Interviewer: What is the target?

Designer: A bacterial protein annotated as uracil-DNA glycosylase, possibly just one domain of it.

Interviewer: And the site?

Designer: Mostly loops with some strand, mixing aromatic and aliphatic side chains with charged ones. The structures and binding outcomes we discuss all come from computation and have not been tested experimentally.

Interviewer: The target sequence is: MAMLINLTAVKYCAFCKYWWDPACQYIKPNINTQWYIEPSGRCRCIKRGTDTLANQTCQNYICKIEL

The starting binder, a nanobody, is: QVQLVESGGGLVQAGGSLRLSCAASGFTDSRLYAHWYRQAPGKEREWVAAIDLKDGDTHYADSVKGRFTISRDNAKNTVYLQMNSLKPEDTAVYYCNVNAFSARYGGDNYWGQGTQVTVSA

A model of the two together, with the target as the first chain:
């Protein structure tokens, strides 16, 4: 995983419940709200109906991680 | 400790129905996403259905839409897969999978042992 992110500061697709990464290959927990992402990860967003990068944003964002 | 226990598999004639259950225990303060996967002999494991256990939002693979329904009973900590209009090509070992995500406890991925579903012509 390439980049450490505070998940409360972003609305990245990689943390979105609608971004189809069921194997969680593009995110990894670190400490608390600090998580690693692989920004080059690409998965289908089931709300858009198209693929997006892990670090793109979306107006339908709902964080899949319980804070 | 998290445990997933599947049940409900068996032999059924084409056109019939089965309901699979996945009893889940040991989860704390995590956002839970349940899935059913299946694996036929000689094939890769394929995703079948998903449910967000907090809000009940569901998603299905195209091959099962209209025939299979994923659901939950949070009081029993159980996820179900209702399989109707079964076809021989639905024959597979069906696996329950849970992703658990918590900023406090991290992320984890859990699998059941699988339950065999066999659909005869």
């Amino acid at each position: 995983m390439a980049m450490l992110i505070n998940l409360t500061a972003v609305k990245y697709c990689a943390f979105c419940k609608y971004w189809w990464d069921p194997a969680c290959q593009y995110i990894k927990p670190n400490i608390n709200t600090q998580w690693y992402i692989e920004p080059s990860g690409r998965c289908r967003c089931i709300k858009r109906g198209t693929d997006t990068l892990a670090n793109q944003t979306c107006q339908n964002y709902i964080c899949k991680i319980e804070l | 400790q998290v445990q997933l226990v599947e049940s409900g598999g068996g032999l059924v004639q084409a056109g019939g129905s089965l309901r699979l259950s996945c009893a889940a225990s040991g989860f704390t303060d995590s956002r839970l996403y349940a899935h059913w996967y299946r694996q036929a002999p000689g094939k890769e494991r394929e995703w079948v259905a998903a449910i967000d256990l907090k809000d009940g939002d569901t998603h299905y693979a195209d091959s099962v839409k209209g025939r299979f329904t994923i659901s939950r009973d949070n009081a029993k900590n159980t996820v179900y897969l209702q399989m109707n209009s079964l076809k021989p090509e639905d024959t597979a070992v069906y696996y329950c999978n849970v992703n658990a995500f918590s900023a406090r406890y991290g992320g984890d991925n859990y699998w059941g042992q699988g339950t065999q579903v066999t659909v005869s012509a």

Numbering is sequential along each chain, and each trial mutates the incumbent, the best binder so far. We begin with Asp52→Thr in CDR2, where the aspartate forms a salt bridge with target Lys17. How is predicted binding affected?

Designer: Very negatively. The model cannot place the variant reliably. Threonine has no charge to offer the lysine, so the missing salt bridge is the likely cause.

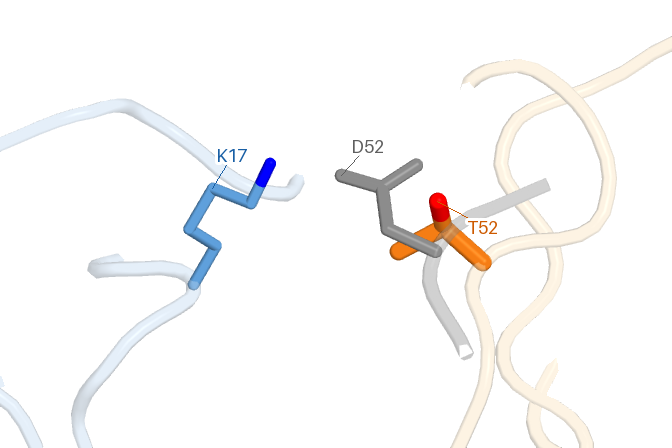
Asp52→Thr beside target Lys17, with the old side chain gray, the new one orange and target residues blue. Here and below, any dashes link polar atoms that lie close in one sampled model; the text goes by what most predictions agree on, which may be fewer bonds.

Interviewer: Next come Asp29→Gly, Asn99→Leu, Phe101→Asp and Ser102→Val. Phe101, in CDR3, rests against target Cys24, Lys64 and Ile65 and hydrogen-bonds backbone to backbone with Glu66. The others only graze the target. Does this variant retain less predicted affinity?

Designer: Yes, far less, and no dependable pose emerges. Putting a charge in Phe101's largely nonpolar seat is a plausible cause, though the mutations can't be separated.

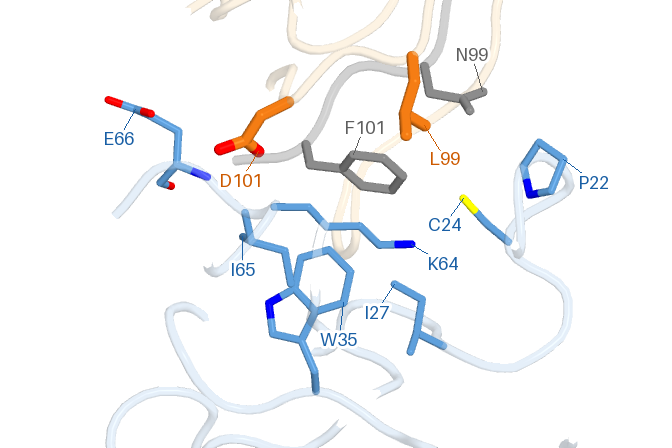
Phe101→Asp and Asn99→Leu overlaid on the incumbent's pose, near target Pro22, Cys24, Lys64 and Ile65.

Interviewer: Gly107 in CDR3 just brushes target Pro29 and Trp35. Would Gly107→Leu be a step backward?

Designer: No, a large predicted step forward, and it becomes the incumbent. Leucine settles against target Cys24, Ile27, Pro29 and Trp35. Covering that hydrophobic patch apparently outweighs losing a hydrogen bond from binder Tyr33 to target Lys64's backbone.

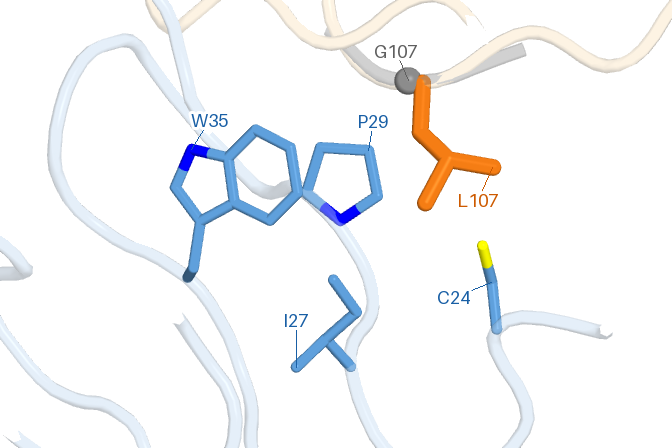
Gly107→Leu with target Cys24, Ile27, Pro29 and Trp35.

Interviewer: His59 in CDR2 lies against target Tyr18 and Ile46. True or false: His59→Met would cost some binding.

Designer: True, predicted binding drops. Methionine keeps Ile46 but loses Tyr18, and binder Asp52 no longer nestles against target Lys17. A flat ring may suit this surface better than a flexible chain.

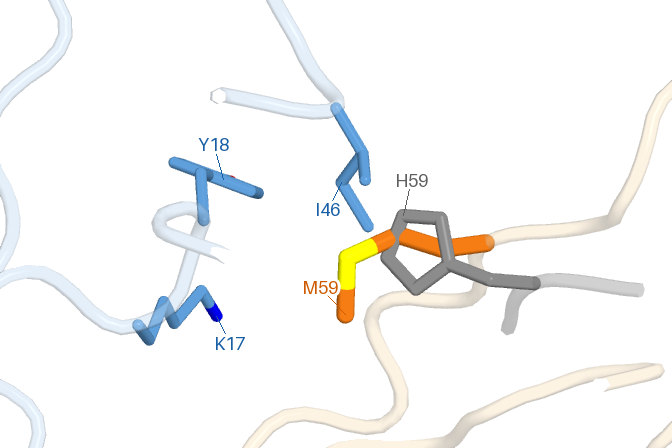
His59→Met with target Lys17, Tyr18 and Ile46.

Interviewer: Now Arg31→Thr, Asp52→Ser, Phe101→Leu and Leu107→Tyr. Arg31 contacts target Lys64 and Glu66, close to the like charge of Lys17. The others hold the salt bridge and hydrophobic contacts we've described. How does binding fare?

Designer: Much worse in the prediction, with no trustworthy placement. Removing Asp52's charge again may be enough, but any of the others could contribute.

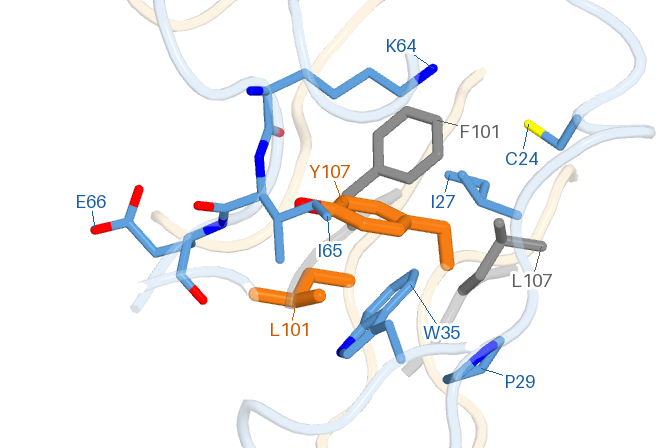
Leu107→Tyr and Phe101→Leu overlaid on the incumbent's pose, near target Cys24, Ile27, Trp35 and Ile65.

Interviewer: Ala50 touched target Trp20 at the start but has no consistent contact in the incumbent. Does the Ala50→Met variant retain less affinity?

Designer: No, about the same is predicted, so the incumbent stays. Methionine finds no lasting contact either, and the extra bulk seems merely tolerated.

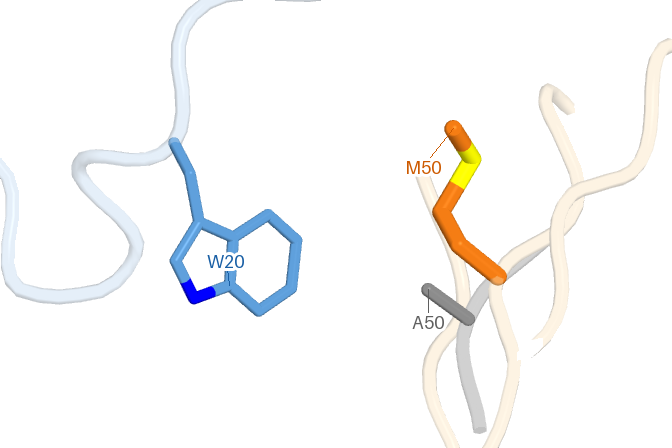
Ala50→Met near target Trp20.

Interviewer: Consider Asp29→Gly, Tyr33→Pro, Asp55→Asn and Ser102→Asp. Tyr33 leans on target Lys17 and Lys64, Asp55 forms a salt bridge with Lys17, and the other two make glancing contacts. Would this be a step backward?

Designer: Yes, predicted binding worsens greatly, and the pose is uncertain. Asparagine removes a charge facing the lysine, and proline may distort CDR1, but neither is isolated here.

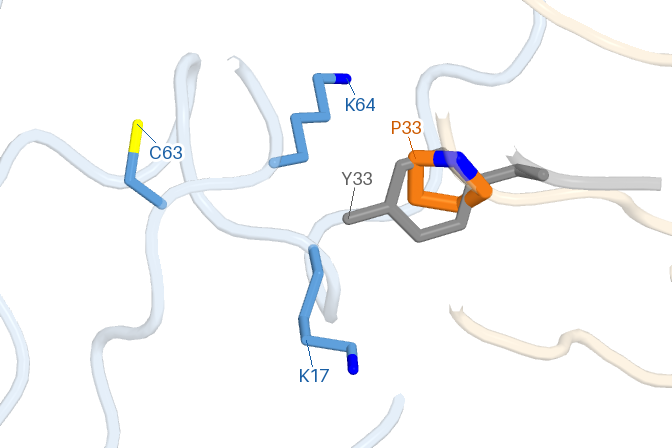
Tyr33→Pro with target Lys17, Cys63 and Lys64.

Interviewer: True or false: Tyr33→Gln alone, replacing the ring that lies against those target lysines, would cost binding.

Designer: False, predicted binding holds about level, and we keep the incumbent. Glutamine hydrogen-bonds to target Lys17's backbone, and binder Arg31 gains a bond to target Cys63's backbone. These may compensate for the ring.

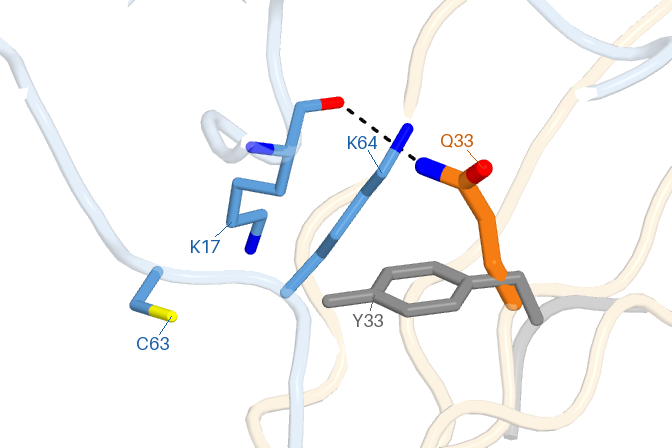
Tyr33→Gln with target Lys17, Cys63 and Lys64.

Interviewer: Next are Arg31→His, Tyr33→Glu, His35→Tyr and His59→Trp. Arg31 and Tyr33 sit by the target's lysines, His35 touches its Trp20, and His59 its Tyr18 and Ile46. How is binding affected?

Designer: Hardly at all in the model, so nothing carries forward. His31 contacts target Lys64 and bonds to its backbone, while Glu33 only skims the lysines. Tyr35 covers target Trp20 and Pro22, and Trp59 spans Lys17, Tyr18 and Ile46. Gains and losses may cancel.

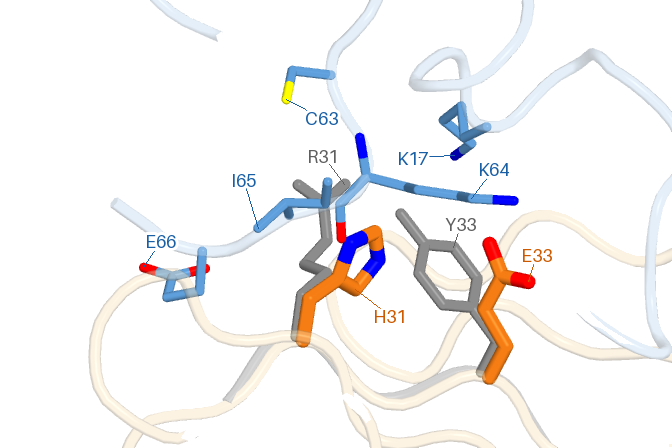
Arg31→His and Tyr33→Glu near target Lys17, Lys64 and Glu66.

Interviewer: What about Asp29→Tyr, Leu53→Thr, Phe101→Leu and Asp108→Pro? Asp29 grazes target Glu66, Phe101 occupies its usual seat, and the others make no regular contact. Does this variant retain less affinity?

Designer: Yes, much less is predicted. Leu101 keeps phenylalanine's contacts, and the other new residues make no stable ones. Binder Ser30 and Tyr33 gain hydrogen bonds, but Arg31 slips off target Lys64 and Leu107 off target Ile27. Proline might reshape CDR3, though the contacts don't fully explain so large a drop.

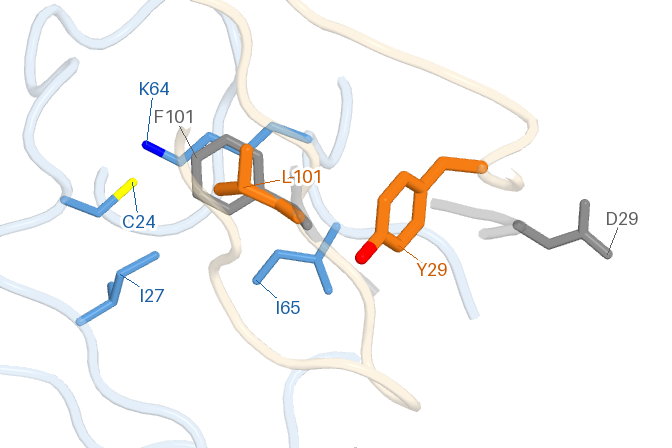
Phe101→Leu and Asp29→Tyr, with target Cys24, Ile27, Lys64 and Ile65.

Interviewer: Asn109 in CDR3 has no persistent contact with the target. Would Asn109→Arg be a step backward?

Designer: No, a predicted step forward, giving a new incumbent. Arginine hydrogen-bonds to target Pro22's backbone and lies along Ala23 and Cys24. Its length probably lets it reach a loop that asparagine cannot.

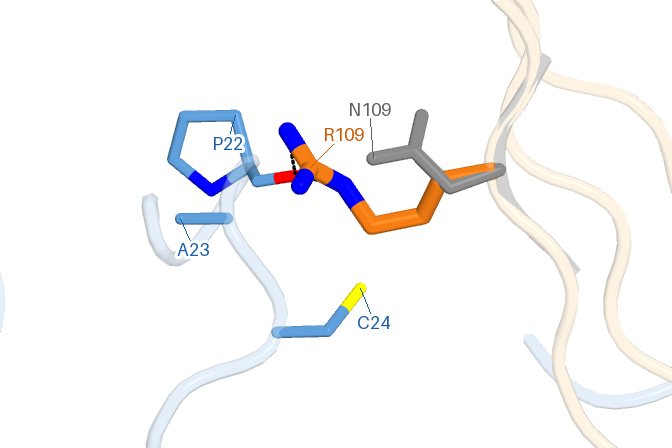
Asn109→Arg with target Pro22, Ala23 and Cys24.

Interviewer: In this incumbent, Tyr33 touches both target lysines and again bonds to Lys64's backbone. True or false: Tyr33→Phe would cost binding.

Designer: False, predicted binding is retained without a clear gain, so the incumbent stands. The ring keeps its lysine contacts, and the lost hydroxyl seems dispensable. Binder Arg31 gains a bond to target Cys63's backbone, while binder Lys54 loses its salt bridge with target Glu66.

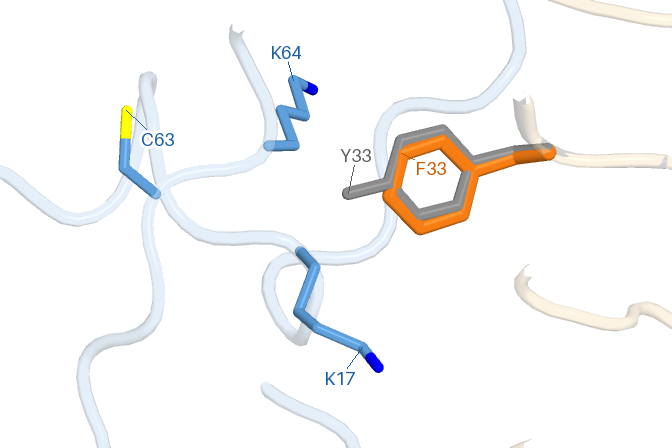
Tyr33→Phe with target Lys17, Cys63 and Lys64.

Interviewer: Leu53 in CDR2 doesn't consistently touch the target. How is binding affected by Leu53→Ile?

Designer: It isn't, really, according to the prediction, and leucine stays. Isoleucine doesn't engage the target either, which probably explains the indifference.

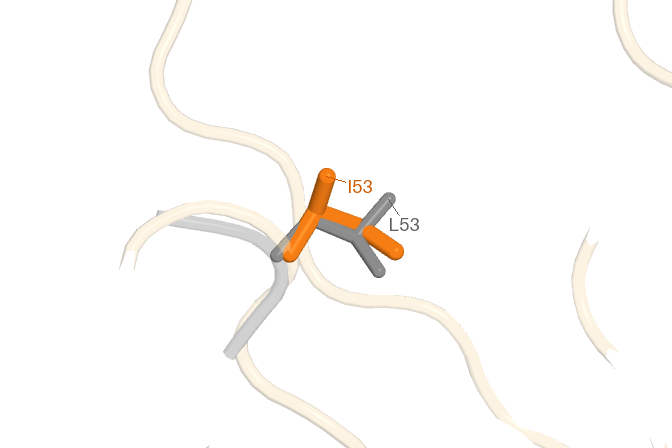
Leu53→Ile, with no target residue close enough to be drawn.

Interviewer: Take Arg31→Gly, Lys54→Ser, Gly106→Lys and Leu107→Ile. Arg31 and Lys54 engage target Glu66, Gly106 brushes target Pro29 and Trp35, and Leu107 covers the hydrophobic patch. Does this variant retain less affinity?

Designer: Yes, far less is predicted, with no convincing pose. Stripping away contacts to Glu66 could matter, as could crowding or reshaping CDR3 at the patch. We can't assign the blame.

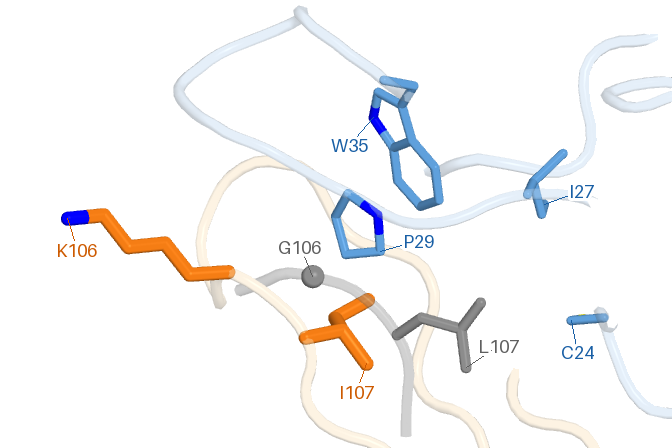
Leu107→Ile and Gly106→Lys with target Cys24, Ile27, Pro29 and Trp35.

Interviewer: Asp55 pairs with target Lys17. Would Asp55→Pro be a step backward?

Designer: Yes, predicted binding worsens sharply, and the model settles on no reliable arrangement. Proline removes the charge and restricts the CDR2 backbone, and either could be responsible.

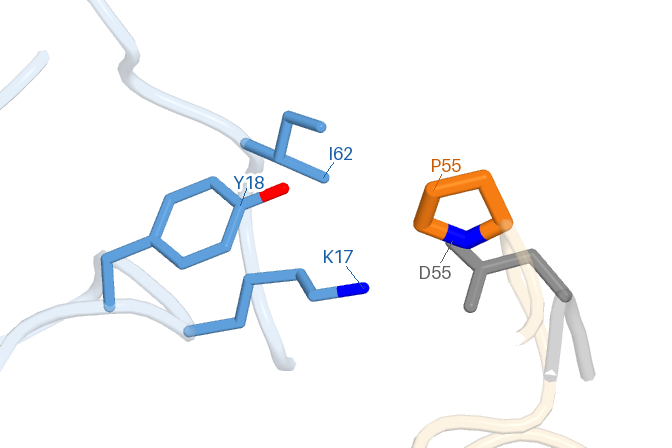
Asp55→Pro overlaid on the incumbent's pose, near target Lys17, Tyr18 and Ile62.

Interviewer: Gly106 lightly touches target Pro29 and Trp35. True or false: Gly106→Phe would cost binding.

Designer: True, much of the predicted binding is lost, and the placement becomes doubtful. Despite the hydrophobic surface nearby, there may be no room for a ring, or the loop may need glycine's backbone freedom.

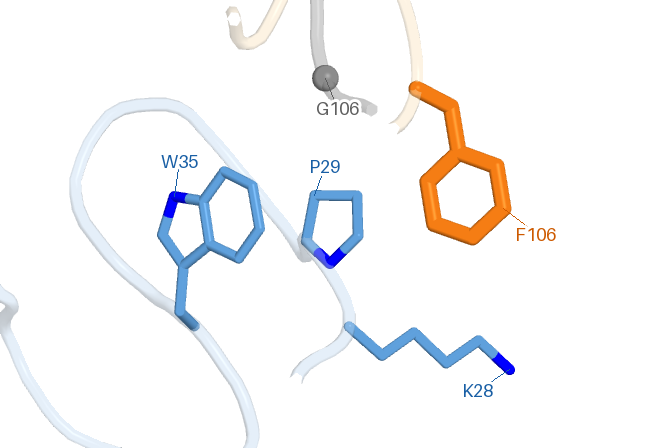
Gly106→Phe with target Lys28, Pro29 and Trp35.

Interviewer: Now Leu32→Arg, Tyr33→Phe, Phe101→Tyr and Asp108→Tyr. Tyr33 lies against the target's lysines, and Phe101 here touches its Cys24, Ile27, Lys64 and Ile65. Leu32 and Asp108 lack regular contacts. How is binding affected?

Designer: Positively in the prediction, and all four enter the incumbent. Phe33 keeps the lysine contacts but not the hydrogen bond, Tyr101 keeps its predecessor's contacts, and Arg32 and Tyr108 add no lasting ones. Binder Lys54, Asp57 and Ala103 lose links to target Glu66, Tyr18 and Asn32, respectively. The contacts don't explain the gain. Tyr33→Phe alone was neutral, so the others probably contribute.

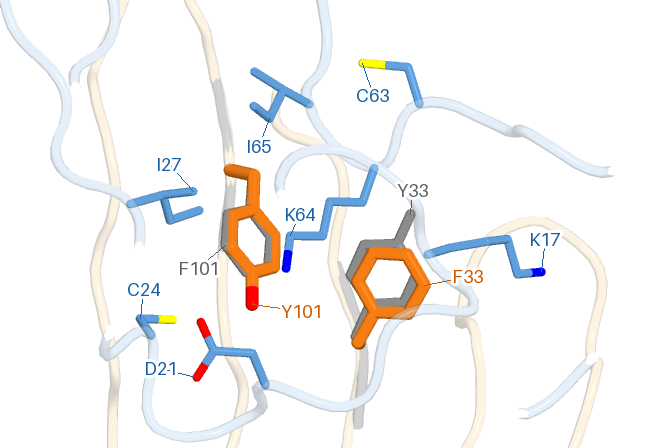
Phe101→Tyr and Tyr33→Phe with target Lys17, Cys24, Ile27, Lys64 and Ile65.

Interviewer: Then Arg31→Tyr, Asp55→Ala, Tyr101→Arg and Leu107→Gln. Arg31 contacts target Cys63, Lys64 and Glu66, Asp55 pairs with target Lys17, and the other two cover the hydrophobic surface around target Cys24 and Ile27. Does this variant retain less affinity?

Designer: Yes, far less is predicted, and no credible pose remains. It removes a salt bridge and puts polar groups at both hydrophobic anchors, any of which might be costly.

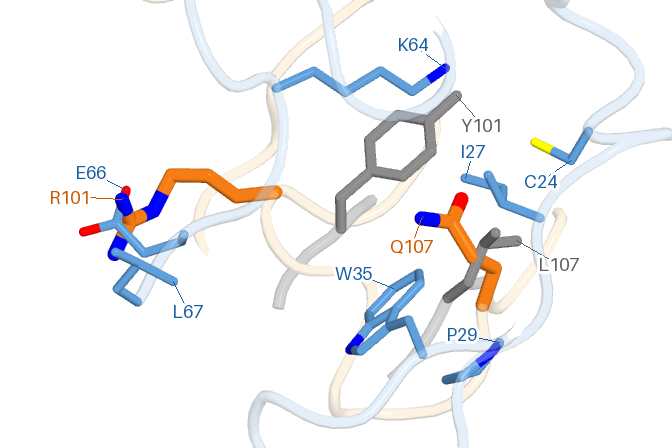
Tyr101→Arg and Leu107→Gln overlaid on the incumbent's pose, near target Cys24, Ile27, Trp35 and Lys64.

Interviewer: Which design comes out best overall?

Designer: The one carrying Leu32→Arg, Tyr33→Phe, Phe101→Tyr, Gly107→Leu, Asp108→Tyr and Asn109→Arg. It is predicted to bind far better than the start, with a confidently modelled interface.

Its sequence is: QVQLVESGGGLVQAGGSLRLSCAASGFTDSRRFAHWYRQAPGKEREWVAAIDLKDGDTHYADSVKGRFTISRDNAKNTVYLQMNSLKPEDTAVYYCNVNAYSARYGLYRYWGQGTQVTVSA

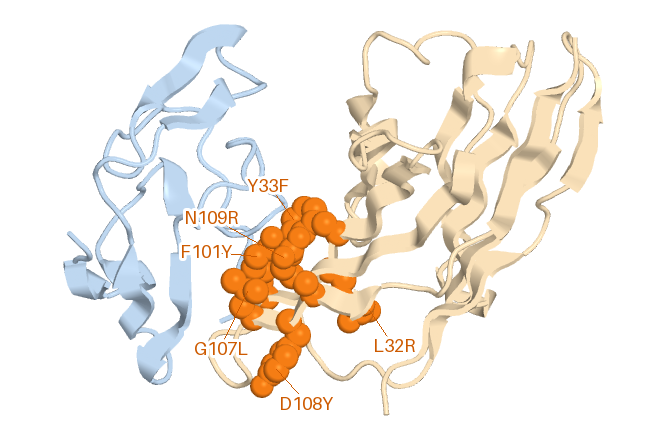
The final complex, with the target pale blue, the binder pale orange and side chains that differ from the start as orange spheres.

Interviewer: So what does this target want from a binder?

Designer: The predictions favor acidic side chains around target Lys17, supplied by binder Asp52, Asp55 and Asp57. Every variant that replaced Asp52 or Asp55 fared far worse, while Asp57 was never varied.

In CDR3, they favor leucine at 107 for the target's Cys24, Ile27, Pro29 and Trp35 patch, an aromatic ring at 101 beside it, and a long arginine at 109 reaching target Ala23 and Cys24. The backbones of binder residues 101 and 103 pair with target Glu66. Elsewhere, binder Trp47 rests on target Trp20, and a ring at 59 seems to suit the surface around target Tyr18 and Ile46.

Binder positions 33, 50 and 53 accept some substitutions with little predicted effect. The models argue against losing the CDR2 aspartates, placing a bulky residue at Gly106 or using methionine at 59. Less certainly, since those mutations came in groups, they also disfavor charged or strongly polar side chains at 101 and 107.